Mutating a nanobody against the inaD-like protein

The target is the inaD-like protein from Laurasiatheria, or possibly one domain of it: MGPRTVEIIREPSDALGISIAGGKGSPLGDIPIFIAMIQASGVAARTQKLKVGDRIVSINGQPLDGLSHADVVNLLKNAYGRIILQVP

The starting nanobody, numbered sequentially along its chain, is: QVQLQESGGGLVQPGGSLRLSCIASGRTSNVFLIGWFRQVPGKERTFVSGIILANDGTYYVNSVKGRFTISRDRAKNTVYLQMNSLKPEDTAVYYCAAFDGPTQKLYWGQGTQVTVSS

Predicted complex (target, then binder):
């Protein structure tokens, strides 16, 4: 299974429905950013293209390498409209 | 709530091996990762190794790569840490920990002592 690009359309009233683990400053040390949970009611789950344990390497072209856990949480929290995730 | 019980610690000579076990019980369905941390007196617990339960992906701190192997037996709800080529600096209390995805919190076992000494 090669690299994937996953598109999510998120309206202002939508919940994205993803929790992440990893990144600098996380309790797990500096491991990569992974999807730790997907809420069934969120727009990310509706794509049916994401799974718990998937690594995210970029969000809307922004590489995640070197970012803190909190930085990535803020990127996801504030992302609306067309959201493009790169999953290796 | 997830419950964790470690075993397998002990005293070994440098170069020796030990296998730690961690039995997980209770609520495990949303646990993202089970892993091992270690602590020496006067220092904080530090990550050693973890296994992602959804896909069995494994991760190690650099100081143990090539010497430690994490694995699991799904039927027994048990995670193992095989520790080979042990060094005195590996001496620590080893804690099994579960990272819960929804709460973003670690849940801890009681710890097991590993002592590497001549």
């Amino acid at each position: 299974m090669g690299p994937r690009t996953v598109e999510i359309i998120r309206e202002p009233s939508d919940a994205l429905g993803i929790s992440i683990a990893g990144g600098k400053g996380s309790p797990l040390g500096d491991i990569p950013i992974f999807i730790a949970m997907i809420q069934a009611s969120g727009v990310a789950a509706r794509t049916q293209k994401l799974k718990v344990g998937d690594r995210i390497v970029s969000i809307n072209g922004q590489p995640l390498d070197g970012l803190s856990h909190a930085d990535v949480v803020n990127l996801l929290k504030n992302a609306y409209g067309r959201i493009i995730l790169q999953v290796p | 709530q997830v419950q964790l019980q470690e075993s397998g610690g002990g005293l070994v000579q440098p170069g020796g091996s030990l296998r730690l076990s961690c039995i997980a019980s209770g609520r495990t369905s949303n646990v993202f990762l089970i892993g091992w941390f270690r602590q020496v007196p006067g220092k904080e617990r530090t990550f050693v190794s973890g296994i992602i339960l959804a896909n069995d992906g494994t991760y190690y701190v650099n100081s143990v790569k090539g010497r430690f192997t994490i694995s699991r037996d799904r039927a027994k709800n048990t995670v193992y840490l095989q520790m080979n080529s042990l060094k005195p600096e590996d001496t620590a209390v080893y804690y099994c920990a579960a990272f819960d995805g929804p709460t973003q919190k670690l849940y801890w076992g009681q710890g097991t002592q590993v002592t590497v000494s001549s």

All structures and binding outcomes described here are computed predictions, and none has been measured.

The first design makes the mutation Y59M in the nanobody's CDR2, and predicted affinity is higher. Tyrosine lies against the target's I31, P32 and F34, while methionine keeps I31 and F34 and lets go of P32. A flexible, nonpolar chain may fit this hydrophobic patch more comfortably than a rigid ring does. The Y59M variant becomes the working design.

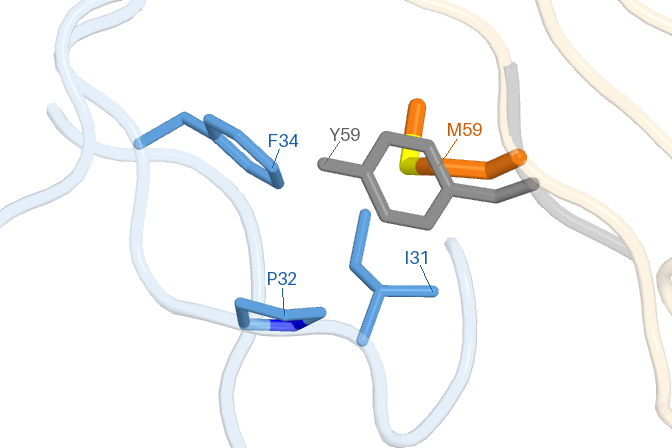
Y59M beside I31, P32 and F34, with the old side chain gray, the new one orange and target residues blue. Throughout, dashed lines are the polar contacts of just the one model drawn; the text goes by what most predictions agree on, which may be fewer bonds.

With L53W, also in CDR2, computed binding is about the same. Neither leucine nor tryptophan makes lasting contact with the target, so the larger ring adds no interface. Elsewhere, the nanobody's F32 loses touch with target V52 at no evident cost. The working design keeps L53.

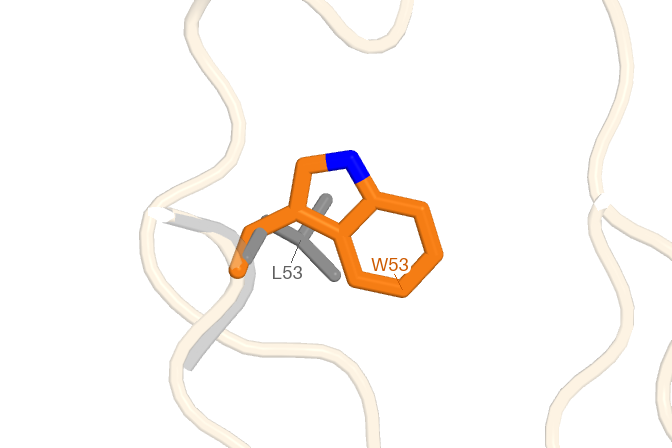
L53W, with no target residue near enough to be drawn.

The CDR3 mutation Q104V leaves predicted affinity essentially unchanged. Glutamine hydrogen-bonds to the backbone of target I20, whereas valine only grazes target S19, I20, P27 and H69. Meanwhile the nanobody's G101 gains a backbone hydrogen bond to target S19, and its F47 parts from target I31. These gains and losses may cancel, and Q104 stays.

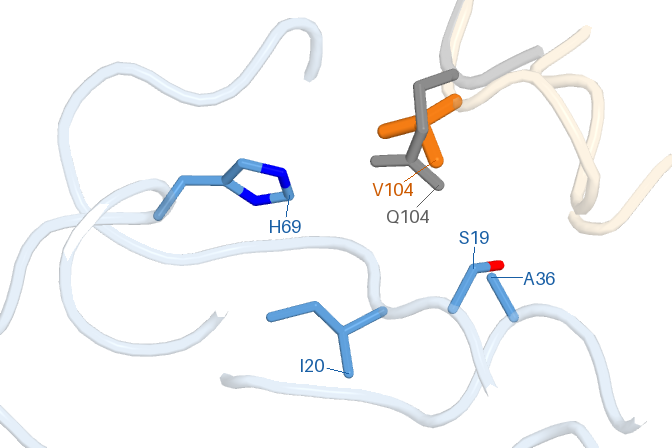
Q104V among target residues S19, I20, A36 and H69.

G101M, in the same loop, is predicted to destabilize the complex greatly. Glycine only brushes target S19 and A36, and methionine settles against A36 and M37. The nanobody's I52 and N55 also gain contact with target G53, but its F99 loses target A21 and its P102 loses target M37. The added bulk probably displaces neighboring residues, or the loop may need glycine's backbone freedom. G101 is retained.

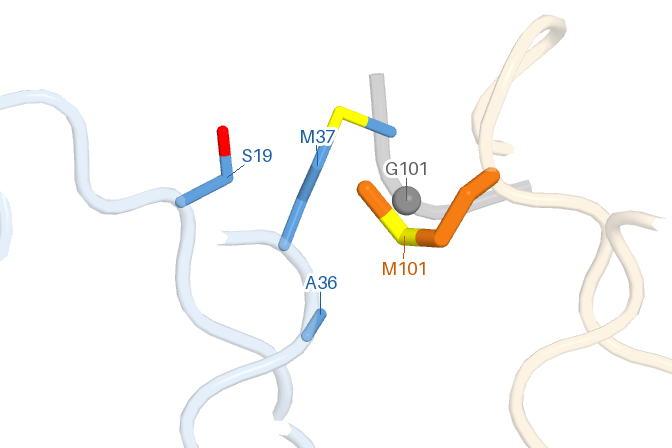
G101M next to target S19, A36 and M37.

Computed binding goes up with P102R in CDR3. Proline and arginine both rest against M37 on a target strand, and the new contact is a backbone hydrogen bond from the nanobody's G101 to target S19. Proline restricts the backbone, so replacing it may let the loop sit better along the target. P102R joins Y59M in the working design.

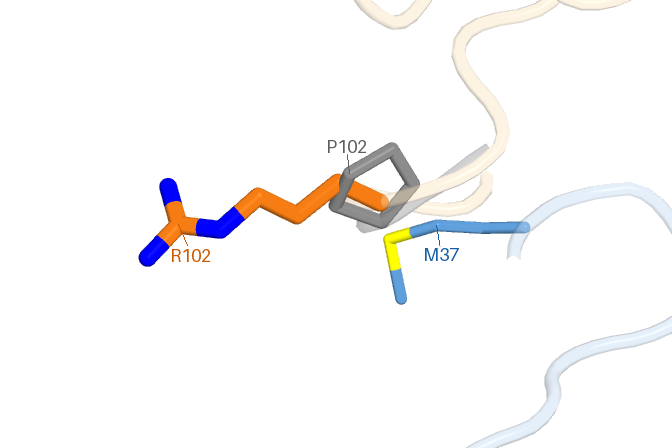
P102R beside target M37.

Trimming that side chain with R102A makes little difference to predicted affinity. Alanine still touches target M37, so arginine's length and charge appear dispensable. This supports the idea that the earlier gain comes from removing proline. The working design continues with R102.

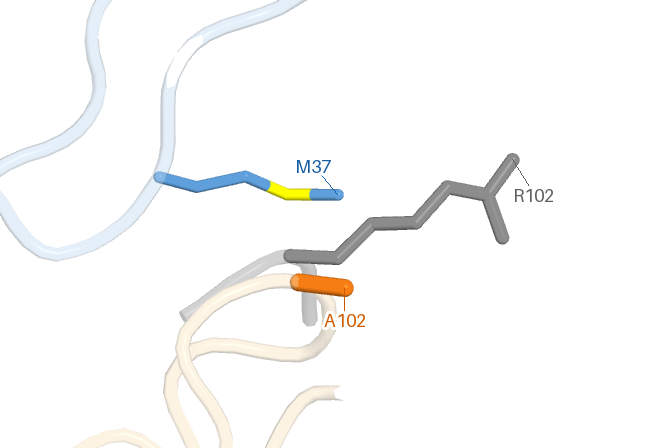
R102A beside target M37.

The next design combines L33M+F99D, in CDR1 and CDR3, and predicted affinity is much lower. Beforehand, both nanobody residues touch L28 in a target loop, and F99 also meets target A21 and P27. Afterward, the nanobody cannot be placed reliably on the target. Burying a charged aspartate in this nonpolar patch would be costly, but the effects of the two mutations cannot be separated. Both are dropped.

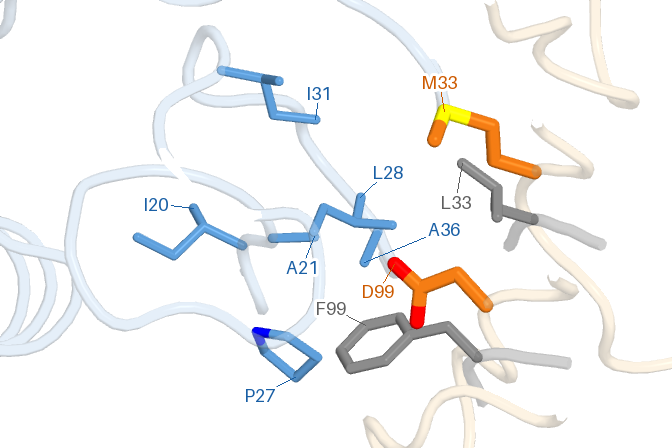
L33M+F99D amid target I20, A21, P27, L28, I31 and A36.

When L33F is made alone, computed binding goes down sharply. The original leucine nestles against target L28, but the phenylalanine variant has no dependable bound structure. The ring is also hydrophobic, which suggests that size and shape matter here as well as nonpolar character. L33 stays.

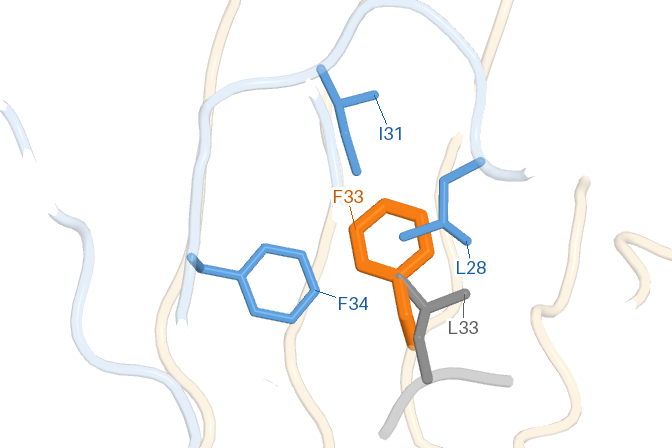
L33F near target L28, I31 and F34.

The CDR1 pair N30L+L33Y is predicted to destabilize the complex severely. In the working design, N30 only skims target M37 and L33 contacts target L28; with the mutations, the binding geometry becomes uncertain. Tyrosine may fit as poorly as phenylalanine, although N30L could also contribute. Neither is kept.

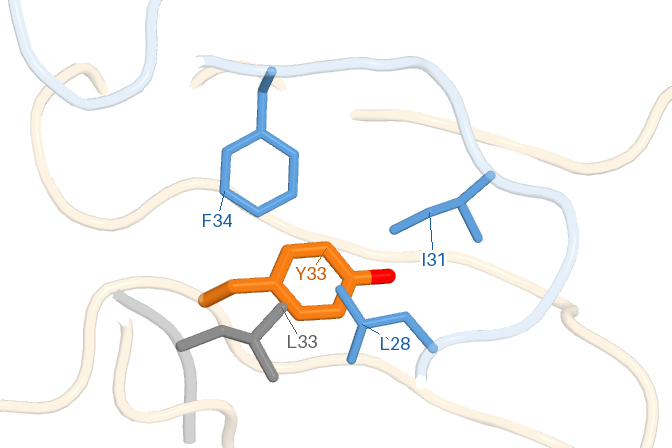
L33Y near target L28, I31 and F34.

For L106I in CDR3, predicted affinity is lower. Both isomers lie against P27 in the target loop, so the contacts alone do not explain the loss. Isoleucine branches closer to the backbone and may meet the proline ring less snugly. The working design keeps leucine.

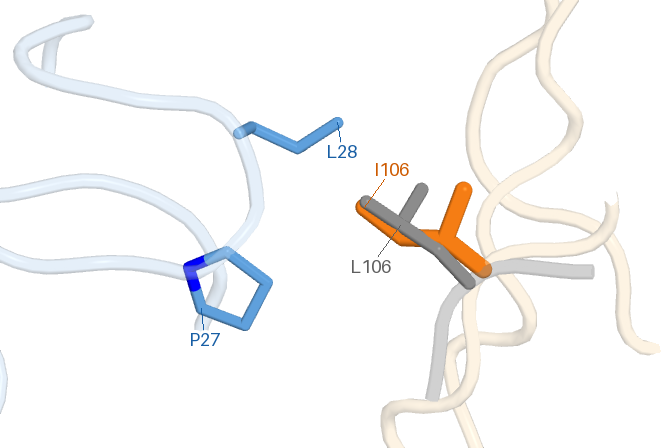
L106I beside target P27 and L28.

Computed binding goes down with the CDR1 mutation F32T. Phenylalanine spans the target's strand residues A21, F34, I35 and A36, as well as V52 in a loop. Threonine reaches only A36 and V52, and a new contact between nanobody I52 and target G53 does not make up the difference. The small, polar side chain probably leaves this hydrophobic site underfilled, and F32 is retained.

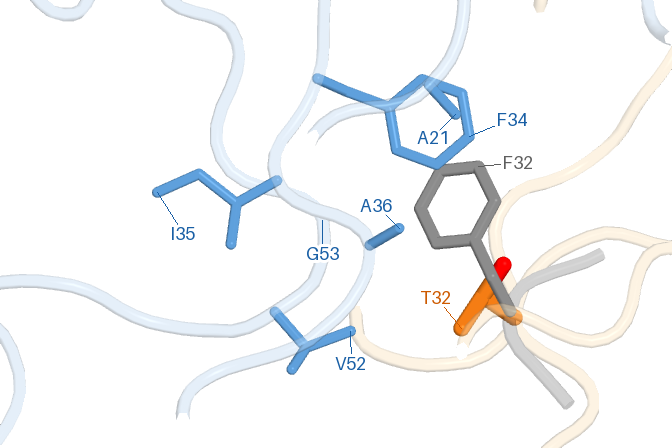
F32T with target A21, F34, I35, A36, V52 and G53.

R102A+K105L, both in CDR3, leaves computed binding roughly where it was. Alanine again preserves the contact with target M37, and neither lysine nor leucine at nanobody position 105 steadily engages the target. These positive charges seem to contribute little, and the working design is unchanged.

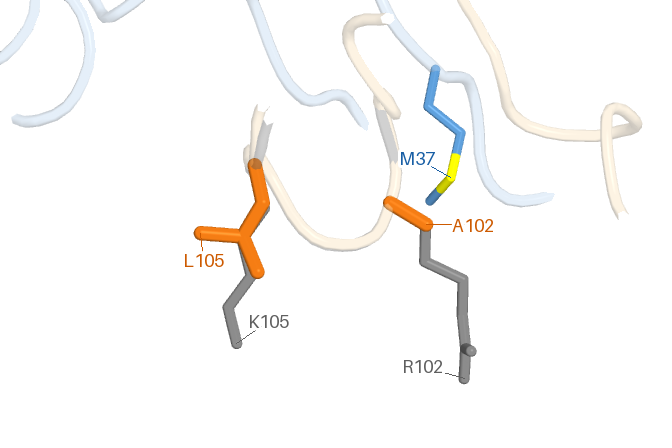
R102A+K105L with target M37.

Predicted affinity is far lower with L106R. Leucine covers target P27, whereas the arginine variant yields no trustworthy docked arrangement. A long, charged side chain is probably a poor substitute against the nonpolar proline ring. The mutation is set aside.

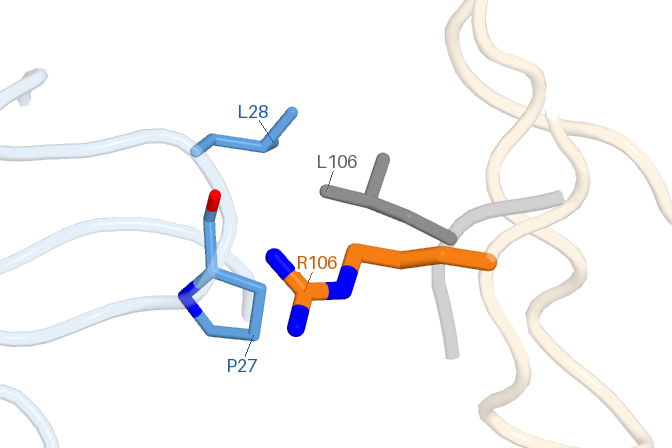
L106R laid onto the earlier design's pose, near target P27 and L28.

The CDR3 combination F99L+D100E is predicted to stabilize the complex. Leucine keeps phenylalanine's contacts with target P27 and L28 but gives up A21, and neither acidic residue at nanobody position 100 has a steady partner on the target. Elsewhere, the nanobody's F47 gains target L28, and its Q104 gains target A21 and the helix residue H69, while the hydrogen bond from G101 to target S19 disappears. The smaller leucine may let its neighbors move closer, but neither mutation is tested alone, so the credit belongs to the pair. Both enter the working design.

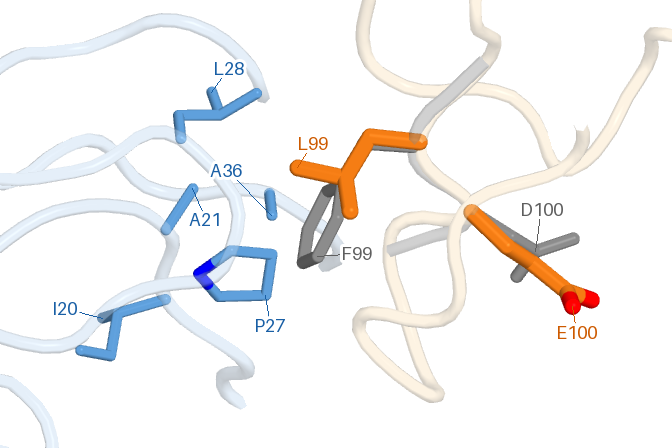
F99L+D100E amid target I20, A21, P27, L28 and A36.

On this background, F32L gives lower predicted affinity. Phenylalanine now touches target A21, F34, A36 and V52, of which leucine holds only F34 and A36. The nanobody's L99 also loses target P27, and its Q104 loses target H69. Leucine is nonpolar but seems too small to replace the ring, so F32 stays.

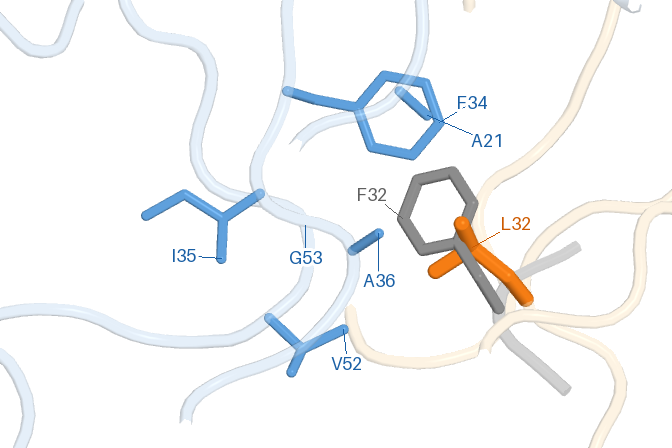
F32L with target A21, F34, I35, A36, V52 and G53.

With L106V, computed binding goes down steeply. Leucine reaches target P27, but the valine variant cannot be positioned with confidence. Valine is shorter and branches near the backbone, so, taken with isoleucine and arginine, it suggests a need for leucine's particular shape and nonpolar character. L106 is kept.

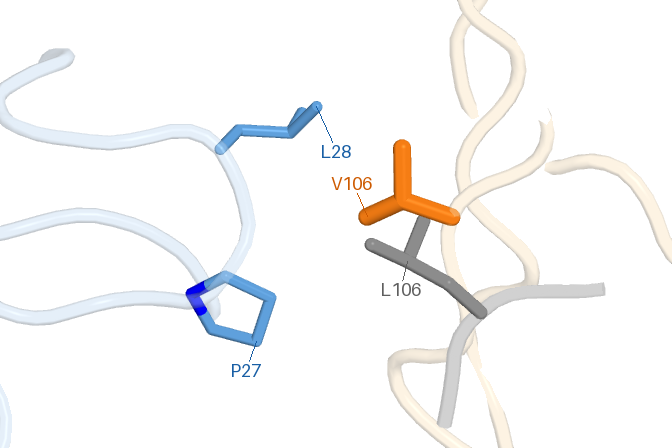
L106V beside target P27 and L28.

F32W is predicted to destabilize the complex strongly. Tryptophan keeps target A36 but abandons A21, F34 and V52 for S19 and M37. In CDR3, the nanobody's L99, R102 and Q104 lose target P27, M37 and H69, respectively. The larger ring apparently cannot fit phenylalanine's site and disturbs the neighboring loop. It is not carried forward.

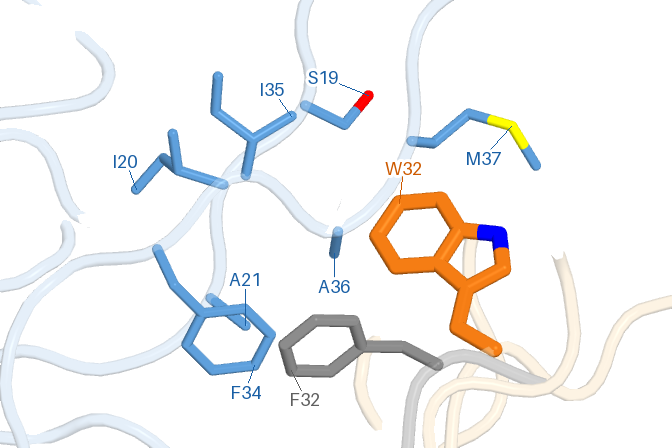
F32W among target S19, I20, A21, F34, I35, A36 and M37.

For L33D, predicted affinity is much lower. The leucine that meets target L28 becomes a short, charged residue, and no reliable complex emerges. Aspartate would have to shed water without finding a compensating partner in L28, which may explain the loss. L33 remains.

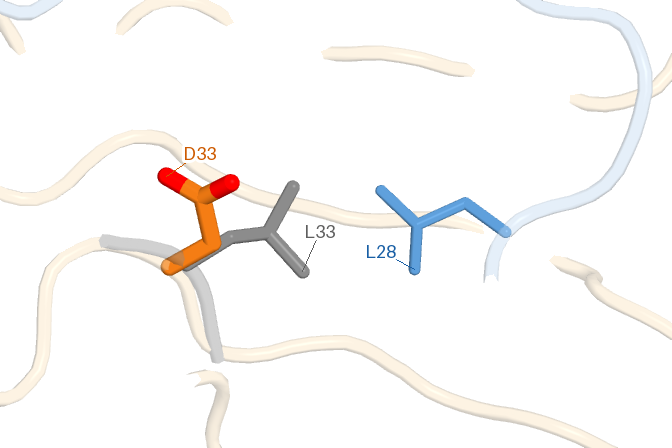
L33D laid onto the earlier design's pose, near target L28.

The best design overall carries Y59M+F99L+D100E+P102R. Its interface is modelled with confidence, and its predicted affinity is much higher than that of the starting nanobody. Its sequence is: QVQLQESGGGLVQPGGSLRLSCIASGRTSNVFLIGWFRQVPGKERTFVSGIILANDGTMYVNSVKGRFTISRDRAKNTVYLQMNSLKPEDTAVYYCAALEGRTQKLYWGQGTQVTVSS

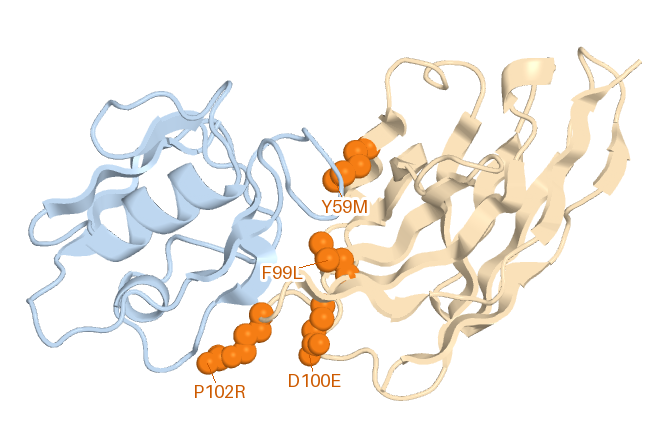
The whole final complex, with the target pale blue, the nanobody pale orange and the side chains that differ from the start as orange spheres.

Against this target, the predictions favor closely fitted hydrophobic side chains. Nanobody position 32 is best served by phenylalanine, which spans target A21, F34, A36 and V52. The target's P27 and L28 are met by leucines at nanobody positions 33, 99 and 106, with L99 supported only in combination with E100. The framework residues F37 and F47 add contact with target L28, and methionine at nanobody position 59 suits target I31 and F34. The nanobody's N55 and Q104 hydrogen-bond to the target backbone at G53 and I20, although valine is tolerated in place of Q104.

The predictions also favor keeping glycine at nanobody position 101 and placing arginine or alanine, rather than proline, at 102. They argue against smaller or larger replacements for F32, aromatic or acidic residues at 33, and isoleucine, valine or arginine at 106. Added hydrophobic surface at 53 or 105, which make no steady contact with the target, brings no predicted benefit.